# Two helices against a Bacteroidota ATPase/kinase-like protein: working through the replacements

## The starting design and how it sits

The target is an NAD metabolism ATPase/kinase-like protein from Bacteroidota, and the sequence shown may be one domain of it.

Target sequence: MLRIALTGPESTGKTTLAEQLAQHYNTAWVPERARTYLAELGKPYQEKDLLQIARQQMAQEDELARQAKGLLFCDTDLLVMKIWSQVKYGRVNEWILEELEKKRYDHYLLLYPDLPWTPDPQREHPHLREQMFRLYQGELKKLKRPYTIIQGEGEDRLQAAIRAIDRIVAS

The binder is a minibinder of 85 residues.

Starting design: QNKNLKFNIKKLKELLKEFKKAEGESTESLSEMLQELYEEFLIVEEEYEESDDEDEDVEEFLEEVMDYMNDATIKIMRKVIKENQ

Computed backbone of the complex, before any changes:
Amino acid sequence: MLRIALTGPESTGKTTLAEQLAQHYNTAWVPERARTYLAELGKPYQEKDLLQIARQQMAQEDELARQAKGLLFCDTDLLVMKIWSQVKYGRVNEWILEELEKKRYDHYLLLYPDLPWTPDPQREHPHLREQMFRLYQGELKKLKRPYTIIQGEGEDRLQAAIRAIDRIVAS
Amino acid sequence: QNKNLKFNIKKLKELLKEFKKAEGESTESLSEMLQELYEEFLIVEEEYEESDDEDEDVEEFLEEVMDYMNDATIKIMRKVIKENQ
Repeated sequence: MLRIALTGPESTGKTTLAEQLAQHYNTAWVPERARTYLAELGKPYQEKDLLQIARQQMAQEDELARQAKGLLFCDTDLLVMKIWSQVKYGRVNEWILEELEKKRYDHYLLLYPDLPWTPDPQREHPHLREQMFRLYQGELKKLKRPYTIIQGEGEDRLQAAIRAIDRIVAS
Repeated sequence: QNKNLKFNIKKLKELLKEFKKAEGESTESLSEMLQELYEEFLIVEEEYEESDDEDEDVEEFLEEVMDYMNDATIKIMRKVIKENQ
């Protein structure tokens, strides 16, 4: 059984790609718990909610792993929670850090922002989206995790991801 | 050539010093300076990888710069979010 994490900045198509890969390999995928948790919460979230989302994400991943057929595609891993804890609160819960140290995933698909940061008259940070992408990449490098950068759109993006997964399965 | 590597390491160190001094600048300025730092870091990293040398001091330095740039990205994002509230 191989676990594949899809990670990277927001709006990079992680959910769509995870679902497409699960369909292609006839296996399970793990939806991002944050989306449904925050909708159910119905109010502004607090730091404790990030920890609860992280715990529920890992529990859901373990549950769906029992239904997987050789591969499990996870939207997303805990790097998202670590980075947003740091950004919003300047700190990260110890449990999240401990879970990140575990070698939970066999590979990461790191999704590059599909479109360049589009200038608008009120946007003052044209490099920030790429800087966030490099933050994710830097975290994977520091943890010495194997990853493949996935770029492109639509079918080309899916085929690039399939090629990466096929290489991992064949090794 | 290693001559270019030594020159570009010195340039990277100077950019890092200037970025550290700029902590009071706007988030727009800090993000632009961080991009310049990243670009020089990538040049040094590529030149080091193309050299056939194993140099633990250079490797440690590049890791320290990467860590600093990661922390700087987080600090910039925190300021941007606070400014937009």

Nothing here is measured: the structures are modelled, and every effect reported below rests on how a structure prediction model scores the interface.

Two binder helices do the work. On helix 2, Ser31 hydrogen-bonds to the target's Gln131, Glu32 bonds to His127, Gln35 lies against His127, Tyr38 covers Gln131 and Arg134, and Glu45 forms a salt bridge with Lys141. On helix 3, Met77 rests on a nonpolar patch made by the target's Val87, Leu128 and Met132. Ile74 and Ile81 extend that contact, Arg78 bonds to the backbone of Val87, and Asp67 pairs with Lys142. The target therefore offers a greasy patch at one end and a row of positive charges at the other.

## Q35K and M77Q

What happens when binder helix 2 takes a lysine at position 35 and helix 3 a glutamine at position 77? The predicted effect is negative, so the starting design remains the current lead. Gln35 rests on His127, while Lys35 makes only a marginal contact with Gln131. Gln77 keeps Met77's three neighbors, Val87, Leu128 and Met132, and adds a hydrogen bond to the backbone of His127. A polar side chain may suit that nonpolar patch less well, but the two replacements are not separated.

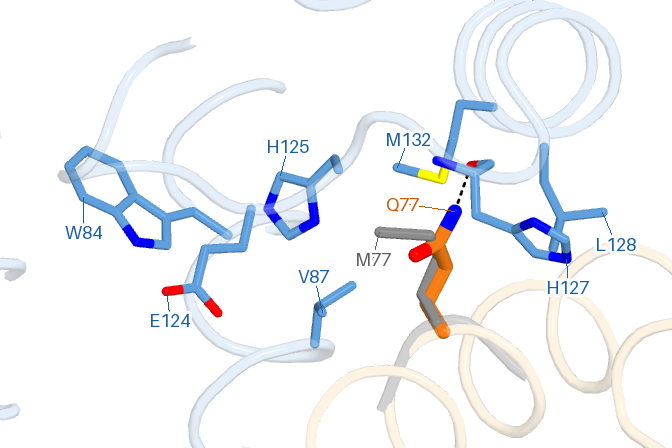
Close-up of M77Q, with the old side chain in gray, the new one in orange and target residues including Val87, Leu128 and Met132 in blue. Only one of the repeated predictions is pictured each time, with dashes for its possible hydrogen bonds; the text goes by what most predictions agree on, which may be fewer bonds.

## M66Q

Position 66 lies on helix 3, toward the lysine-rich end of the site. Does glutamine serve better there than methionine? The calculation favors this single replacement, and the variant becomes the current lead. Met66 only grazes the target's Gly138. Gln66 settles against Gly138 and hydrogen-bonds to Lys141. The likely reason is polarity: an amide can bond with a charged lysine, and a methionine side chain offers it little.

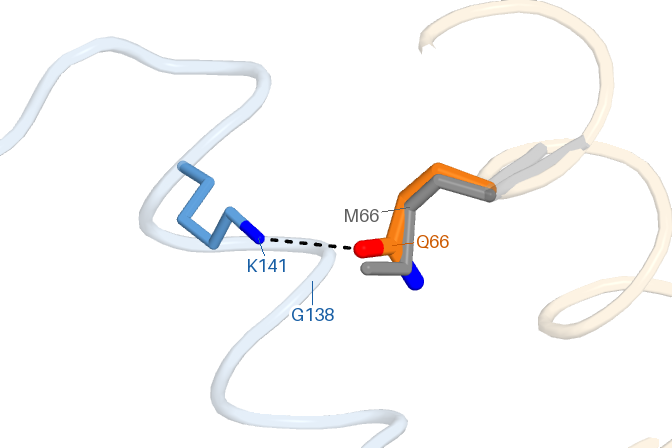
Close-up of M66Q with the target's Gly138 and Lys141.

## E28W, Q35H and E45D

Three positions on helix 2 change at once here. How does the trio compare with the current lead? It is disfavored by the calculation and is not carried forward. Glu28 sits near Glu124, a like charge, and touches His125; Trp28 moves to Pro126 instead. His35 still lies against His127, and Asp45 still pairs with Lys141. Elsewhere, Gln66 loses its bond to Lys141 and Thr73 its contact with Met132. The direct contacts at 35 and 45 survive, so they do not explain the result, and no single replacement can be blamed.

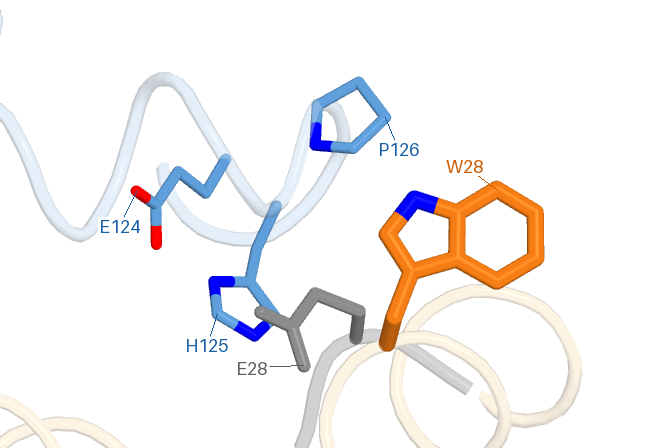
Close-up of E28W with the target's Glu124, His125 and Pro126.

## E28K, S31N and E32D

Would a lysine at 28, an asparagine at 31 and an aspartate at 32 improve helix 2? The predicted effect is negative, and the lead stays as it is. Lys28 makes only slight contact with Glu124, despite its opposite charge. Asn31 keeps both of Ser31's hydrogen bonds to Gln131. Asp32 loses Glu32's bond to His127, and Arg78 drops one to the backbone of Lys88. Fewer polar contacts overall may account for the drop, though the variant cannot say which replacement matters.

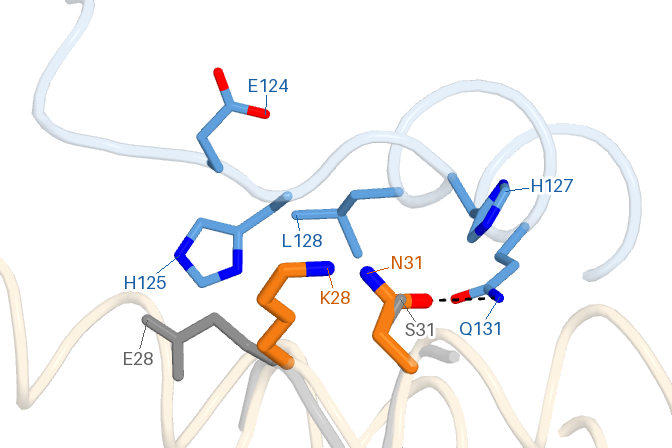
Close-up of S31N and E28K with target residues including Glu124, His125 and Gln131.

## E45Y, D67Y and R78V

What if two acids and an arginine give way to two tyrosines and a valine? The predicted effect is strongly negative, and the lead is unchanged. Glu45 and Asp67 form salt bridges with the target's Lys141 and Lys142; Tyr45 scarcely meets Lys141, and Tyr67 has no lasting contact. Arg78 bonds to the backbone of Gln86, Val87 and Lys88, whereas Val78 keeps only the contact with Val87. The loss of charge and hydrogen bonding plausibly explains the size of the fall, but its shares cannot be divided among the three.

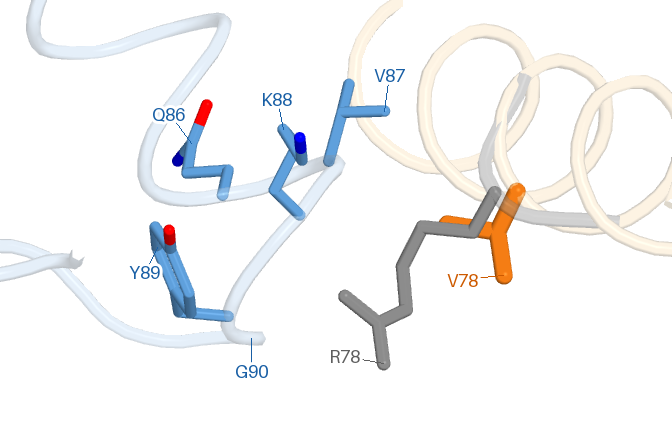
Close-up of R78V with target residues including Gln86, Val87 and Lys88.

## S31I and L42E

Now helix 2 becomes greasier at 31 and acidic at 42. Is the exchange worthwhile? It is favored by the calculation, and this variant becomes the current lead. Ser31 bonds to Gln131; Ile31 keeps the bond made by its backbone and lies against His125, His127 and Leu128. Leu42 hardly meets Arg134, while Glu42 rests on it and forms a salt bridge. Each change plausibly matches its surroundings, nonpolar near Leu128 and negative beside an arginine, but the two arrive together and share the credit.

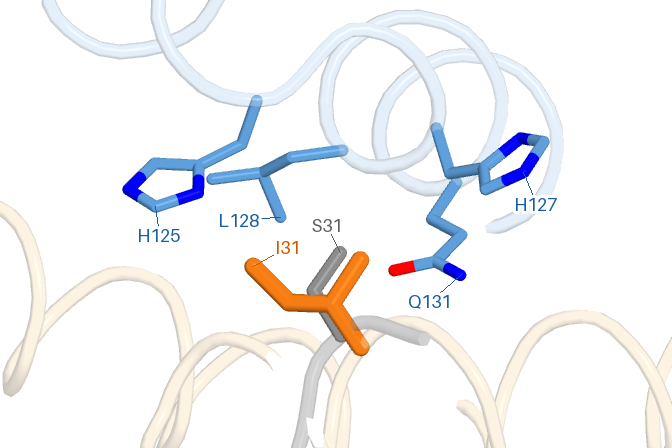
Close-up of S31I with the target's His125, His127, Leu128 and Gln131.

## F41R, E42M and R78M

How does the new lead respond to an arginine at 41 and methionines at 42 and 78? Very poorly in the prediction: the effect is strongly negative, and the variant is set aside. Arg41 brings a positive charge close to Lys141. Met42 loses the salt bridge with Arg134 and any consistent contact. Met78 still covers Val87 but gives up Arg78's hydrogen bonds to the backbone of Gln86 and Val87. Poorly matched charge is a reasonable inference, with the three effects left entangled.

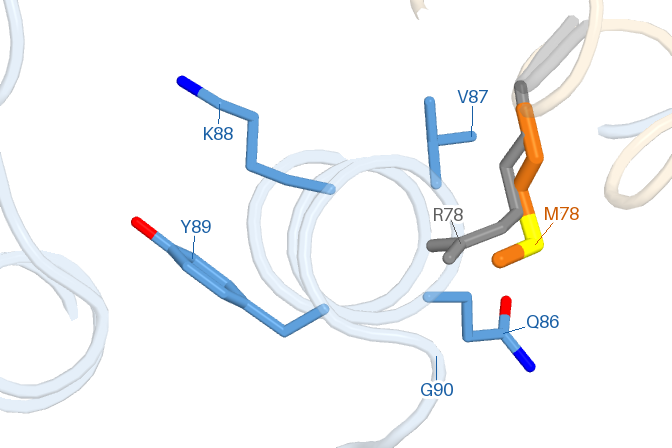
Close-up of R78M with target residues including Gln86, Val87 and Lys88.

## Q35E and E42R

Suppose position 35 gains a negative charge and position 42 switches from negative to positive. What follows? The calculation disfavors the pair by a large margin, and the lead holds. In the lead, Gln35 bonds to Glu130 and Gln131; Glu35 bonds to His127 instead. Arg42 loses the salt bridge with Arg134 and hardly touches it. Glu45 now pairs with Arg134, but Ile31 loses Leu128 and its backbone bond to Gln131. Both replacements place like charges near each other, Glu35 by Glu130 and Arg42 by Arg134, which probably contributes.

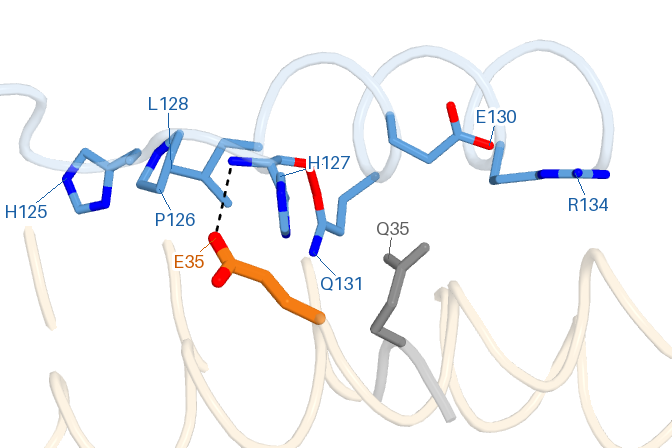
Close-up of Q35E with target residues including His127, Glu130 and Gln131.

## I74V, M77F and I81H

Three positions on helix 3, all near the nonpolar patch, change together. Do a smaller residue at 74, an aromatic one at 77 and a histidine at 81 help? The predicted effect is positive, and this variant becomes the current lead. Val74 gives up Val87 but keeps Gln86 and Leu135. Phe77 retains Val87, Leu128 and Met132 and adds Gln131. His81 exchanges Trp84 for Val87 and Lys88. Asn70 also gains a bond to the backbone of Gly138. The larger nonpolar ring at 77 may cover the patch better, though the gain belongs to the set.

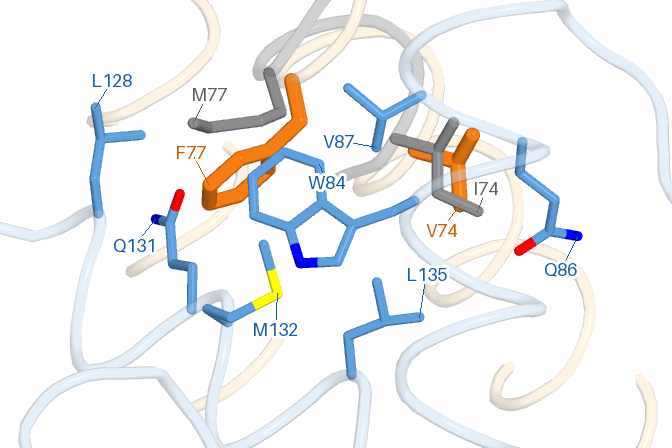
Close-up of M77F and I74V with target residues including Val87, Leu128, Gln131 and Leu135.

## E32D

Does it matter whether the acid at position 32, on helix 2, is glutamate or aspartate? Hardly at all: the predicted effect is neutral, and the lead is kept. Glu32 bonds to His127, and Asp32 bonds to His125. The negative charge is the same, and the shorter side chain still finds a histidine, which may be why little changes.

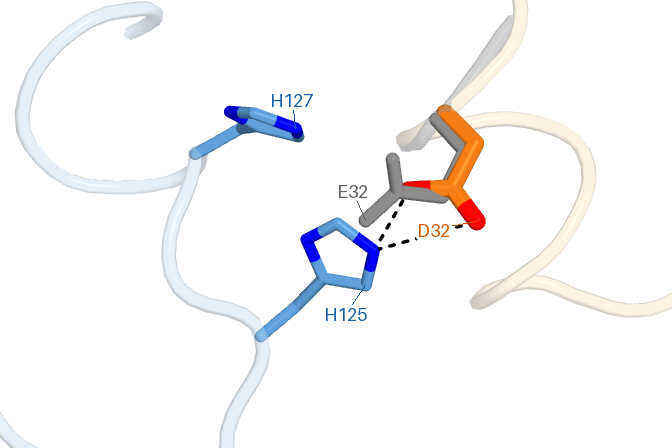
Close-up of E32D with the target's His125 and His127.

## E32D, Q35N and F77W

What if the same aspartate comes with an asparagine at 35 and a tryptophan at 77? This combination is disfavored, and the lead stands. Asn35 still rests on His127 but bonds to Arg134 instead of Gln131. Trp77 loses Gln131 and reaches Gln122. Asn70 loses its bond to the backbone of Gly138. Since E32D alone is neutral, suspicion falls on the other two, perhaps because tryptophan is too bulky for the patch. That remains a guess.

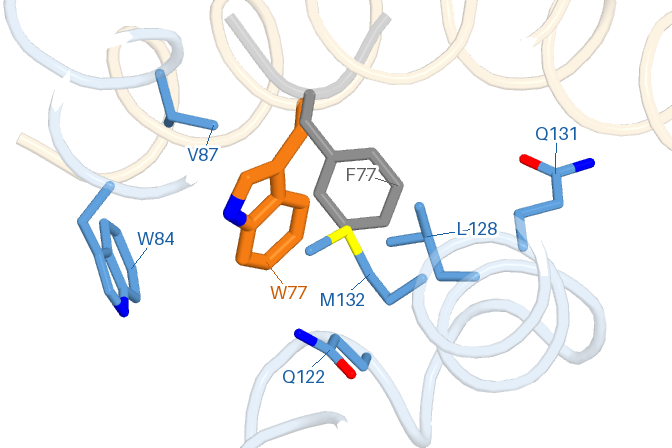
Close-up of F77W with target residues including Val87, Gln122, Leu128 and Met132.

## D52E and E63D

One replacement is in a loop and the other on helix 3, and both exchange one acid for another. Is there a consequence? The calculation sees practically none, so the lead remains. Position 52 has no lasting contact with the target in either form. Glu63 forms a salt bridge with Lys144 that Asp63, being shorter, nearly loses. That bridge appears to count for little in the prediction.

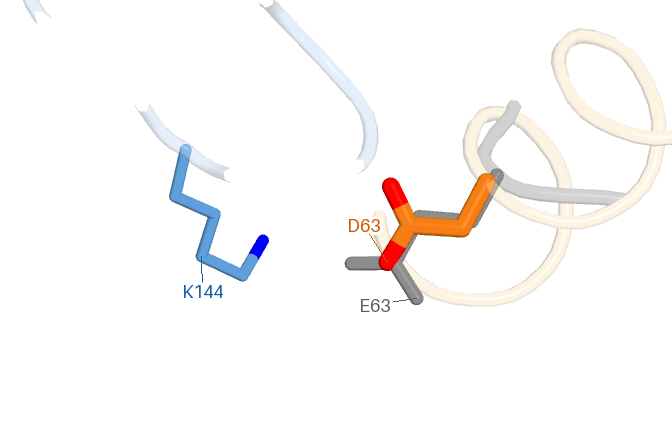
Close-up of E63D with the target's Lys144.

## I31L

Leucine and isoleucine have the same size and polarity. Are they interchangeable at position 31? Not by this calculation: the predicted effect is negative, and Ile31 stays. Leu31 keeps His125 and Leu128 and gains Gln131 as a packing neighbor, but loses His127 and the backbone bond to Gln131. Glu32 and Asn70 each lose a hydrogen bond as well. With only one replacement made, side-chain shape is the likely cause.

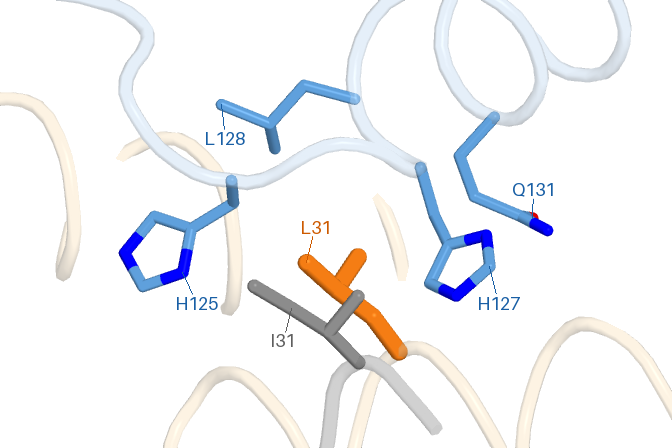
Close-up of I31L with the target's His125, His127, Leu128 and Gln131.

## Q35Y, Q66L and N70F

Can three polar residues give way to larger or greasier ones? The predicted effect is strongly negative, and the variant is dropped. Tyr35 gains contacts with Glu130 and Arg134, and Leu66 adds Lys142 to Gly138. Phe70 touches Ile83, Gln86, Leu135 and Glu139 but loses Asn70's bonds to Glu139 and the backbone of Gly138. Ile31's backbone bond to Gln131 and Glu42's salt bridge disappear too. More packing does not make up for the lost polar contacts, it seems, though the three are not separated.

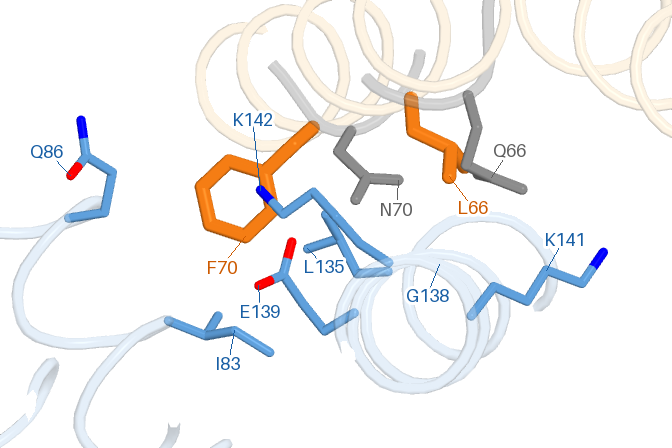
Close-up of N70F and Q66L with target residues including Leu135, Gly138, Glu139 and Lys142.

## E28S

Does the charge at position 28 matter to the current lead? Replacing it with serine has essentially no predicted effect, and the lead is unchanged. Glu28 and Ser28 both just brush His125, so there is little contact to lose.

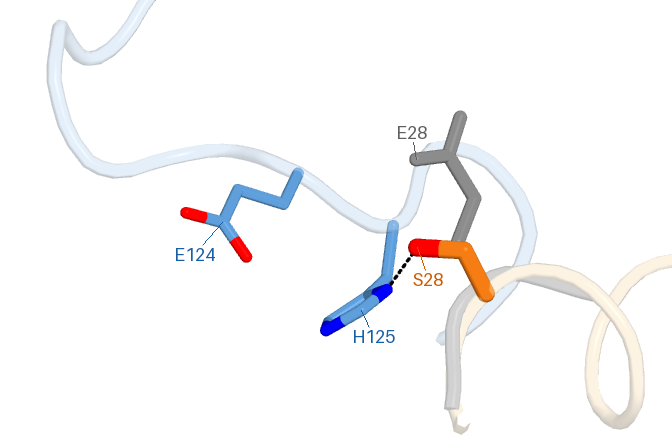
Close-up of E28S with the target's Glu124 and His125.

## N2S, E32D and D71A

Two of these positions, 2 and 71, have no consistent contact with the target, and the third is the familiar aspartate at 32. Does the set shift anything? The predicted effect is again neutral, and the lead is kept. Asp32 bonds to His125 in place of His127, just as it does alone.

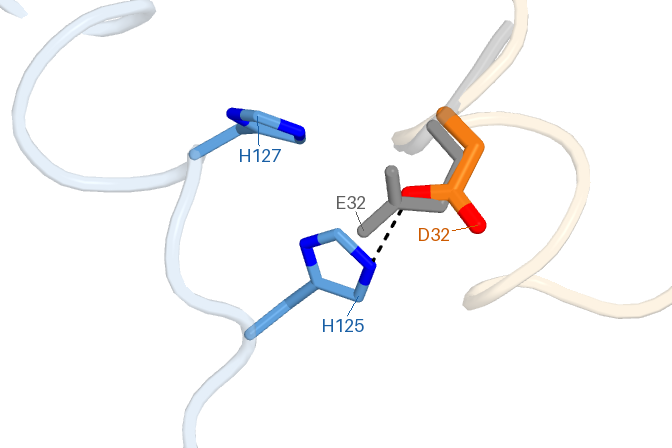
Close-up of E32D, here combined with N2S and D71A, with the target's His125 and His127.

## N70D

Asparagine and aspartate are nearly the same size, but aspartate is charged. Does helix 3 accept it at position 70? The calculation disfavors it, and Asn70 stays. Asp70 keeps Leu135 but loses Gly138, the bond to its backbone and the bond to Glu139. Gln66 regains Lys141, which does not compensate. A negative charge near Glu139 is the likely problem.

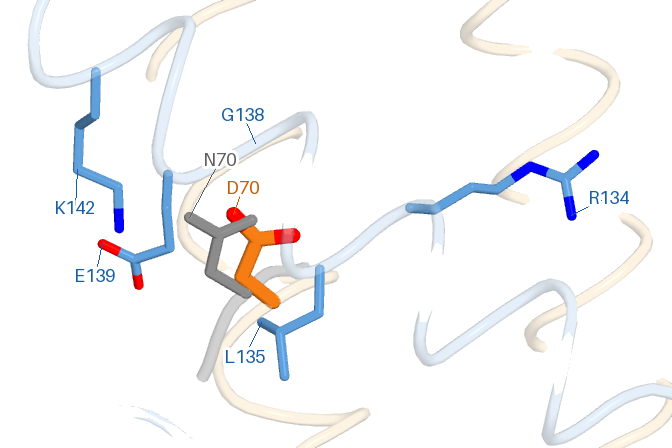
Close-up of N70D with target residues including Leu135, Gly138 and Glu139.

## The design that stands at the end

The overall best is the variant that introduced I74V, M77F and I81H, on top of M66Q, S31I and L42E. It is predicted to be far better than the starting design, and its interface is modelled with confidence. Whether it binds in reality is unknown.

Final design: QNKNLKFNIKKLKELLKEFKKAEGESTESLIEMLQELYEEFEIVEEEYEESDDEDEDVEEFLEEVQDYMNDATVKIFRKVHKENQ

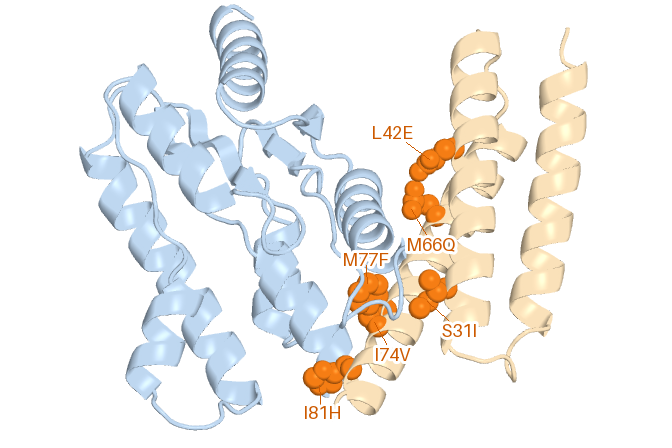
The whole final complex, with the target in pale blue, the binder in pale orange and the side chains that differ from the start as orange spheres.

## What this target wants from a binder

The predictions favor a nonpolar center with polar and charged surroundings. Against Val87, Leu128 and Met132, position 77 does best with phenylalanine; glutamine and tryptophan appear only in disfavored combinations. Position 31 favors isoleucine, and the leucine variant shows on its own that shape matters there.

Toward Arg134 and Lys141, the predictions favor glutamate at 42 and 45. Removing or reversing the charge at 42 appears only in strongly disfavored sets, as does losing it at 45. Arg78 looks valuable for its bonds to the target's backbone, since both nonpolar replacements fall in such sets too, though never alone.

Polar, uncharged side chains suit the stretch around Gly138: glutamine at 66 and asparagine at 70, each supported by a single-replacement comparison. Glutamine at 35 outlasts every alternative, but always in company, so that lesson is softer. The same caution applies to valine at 74 and histidine at 81, which arrive with Phe77.

Some positions are forgiving. Serine at 28 and aspartate at 32 are neutral alone, and aspartate at 63 is neutral alongside D52E. What the predictions advise against is positive charge facing Arg134 or Lys141, added negative charge near Glu130 or Glu139, and bulk that costs hydrogen bonds.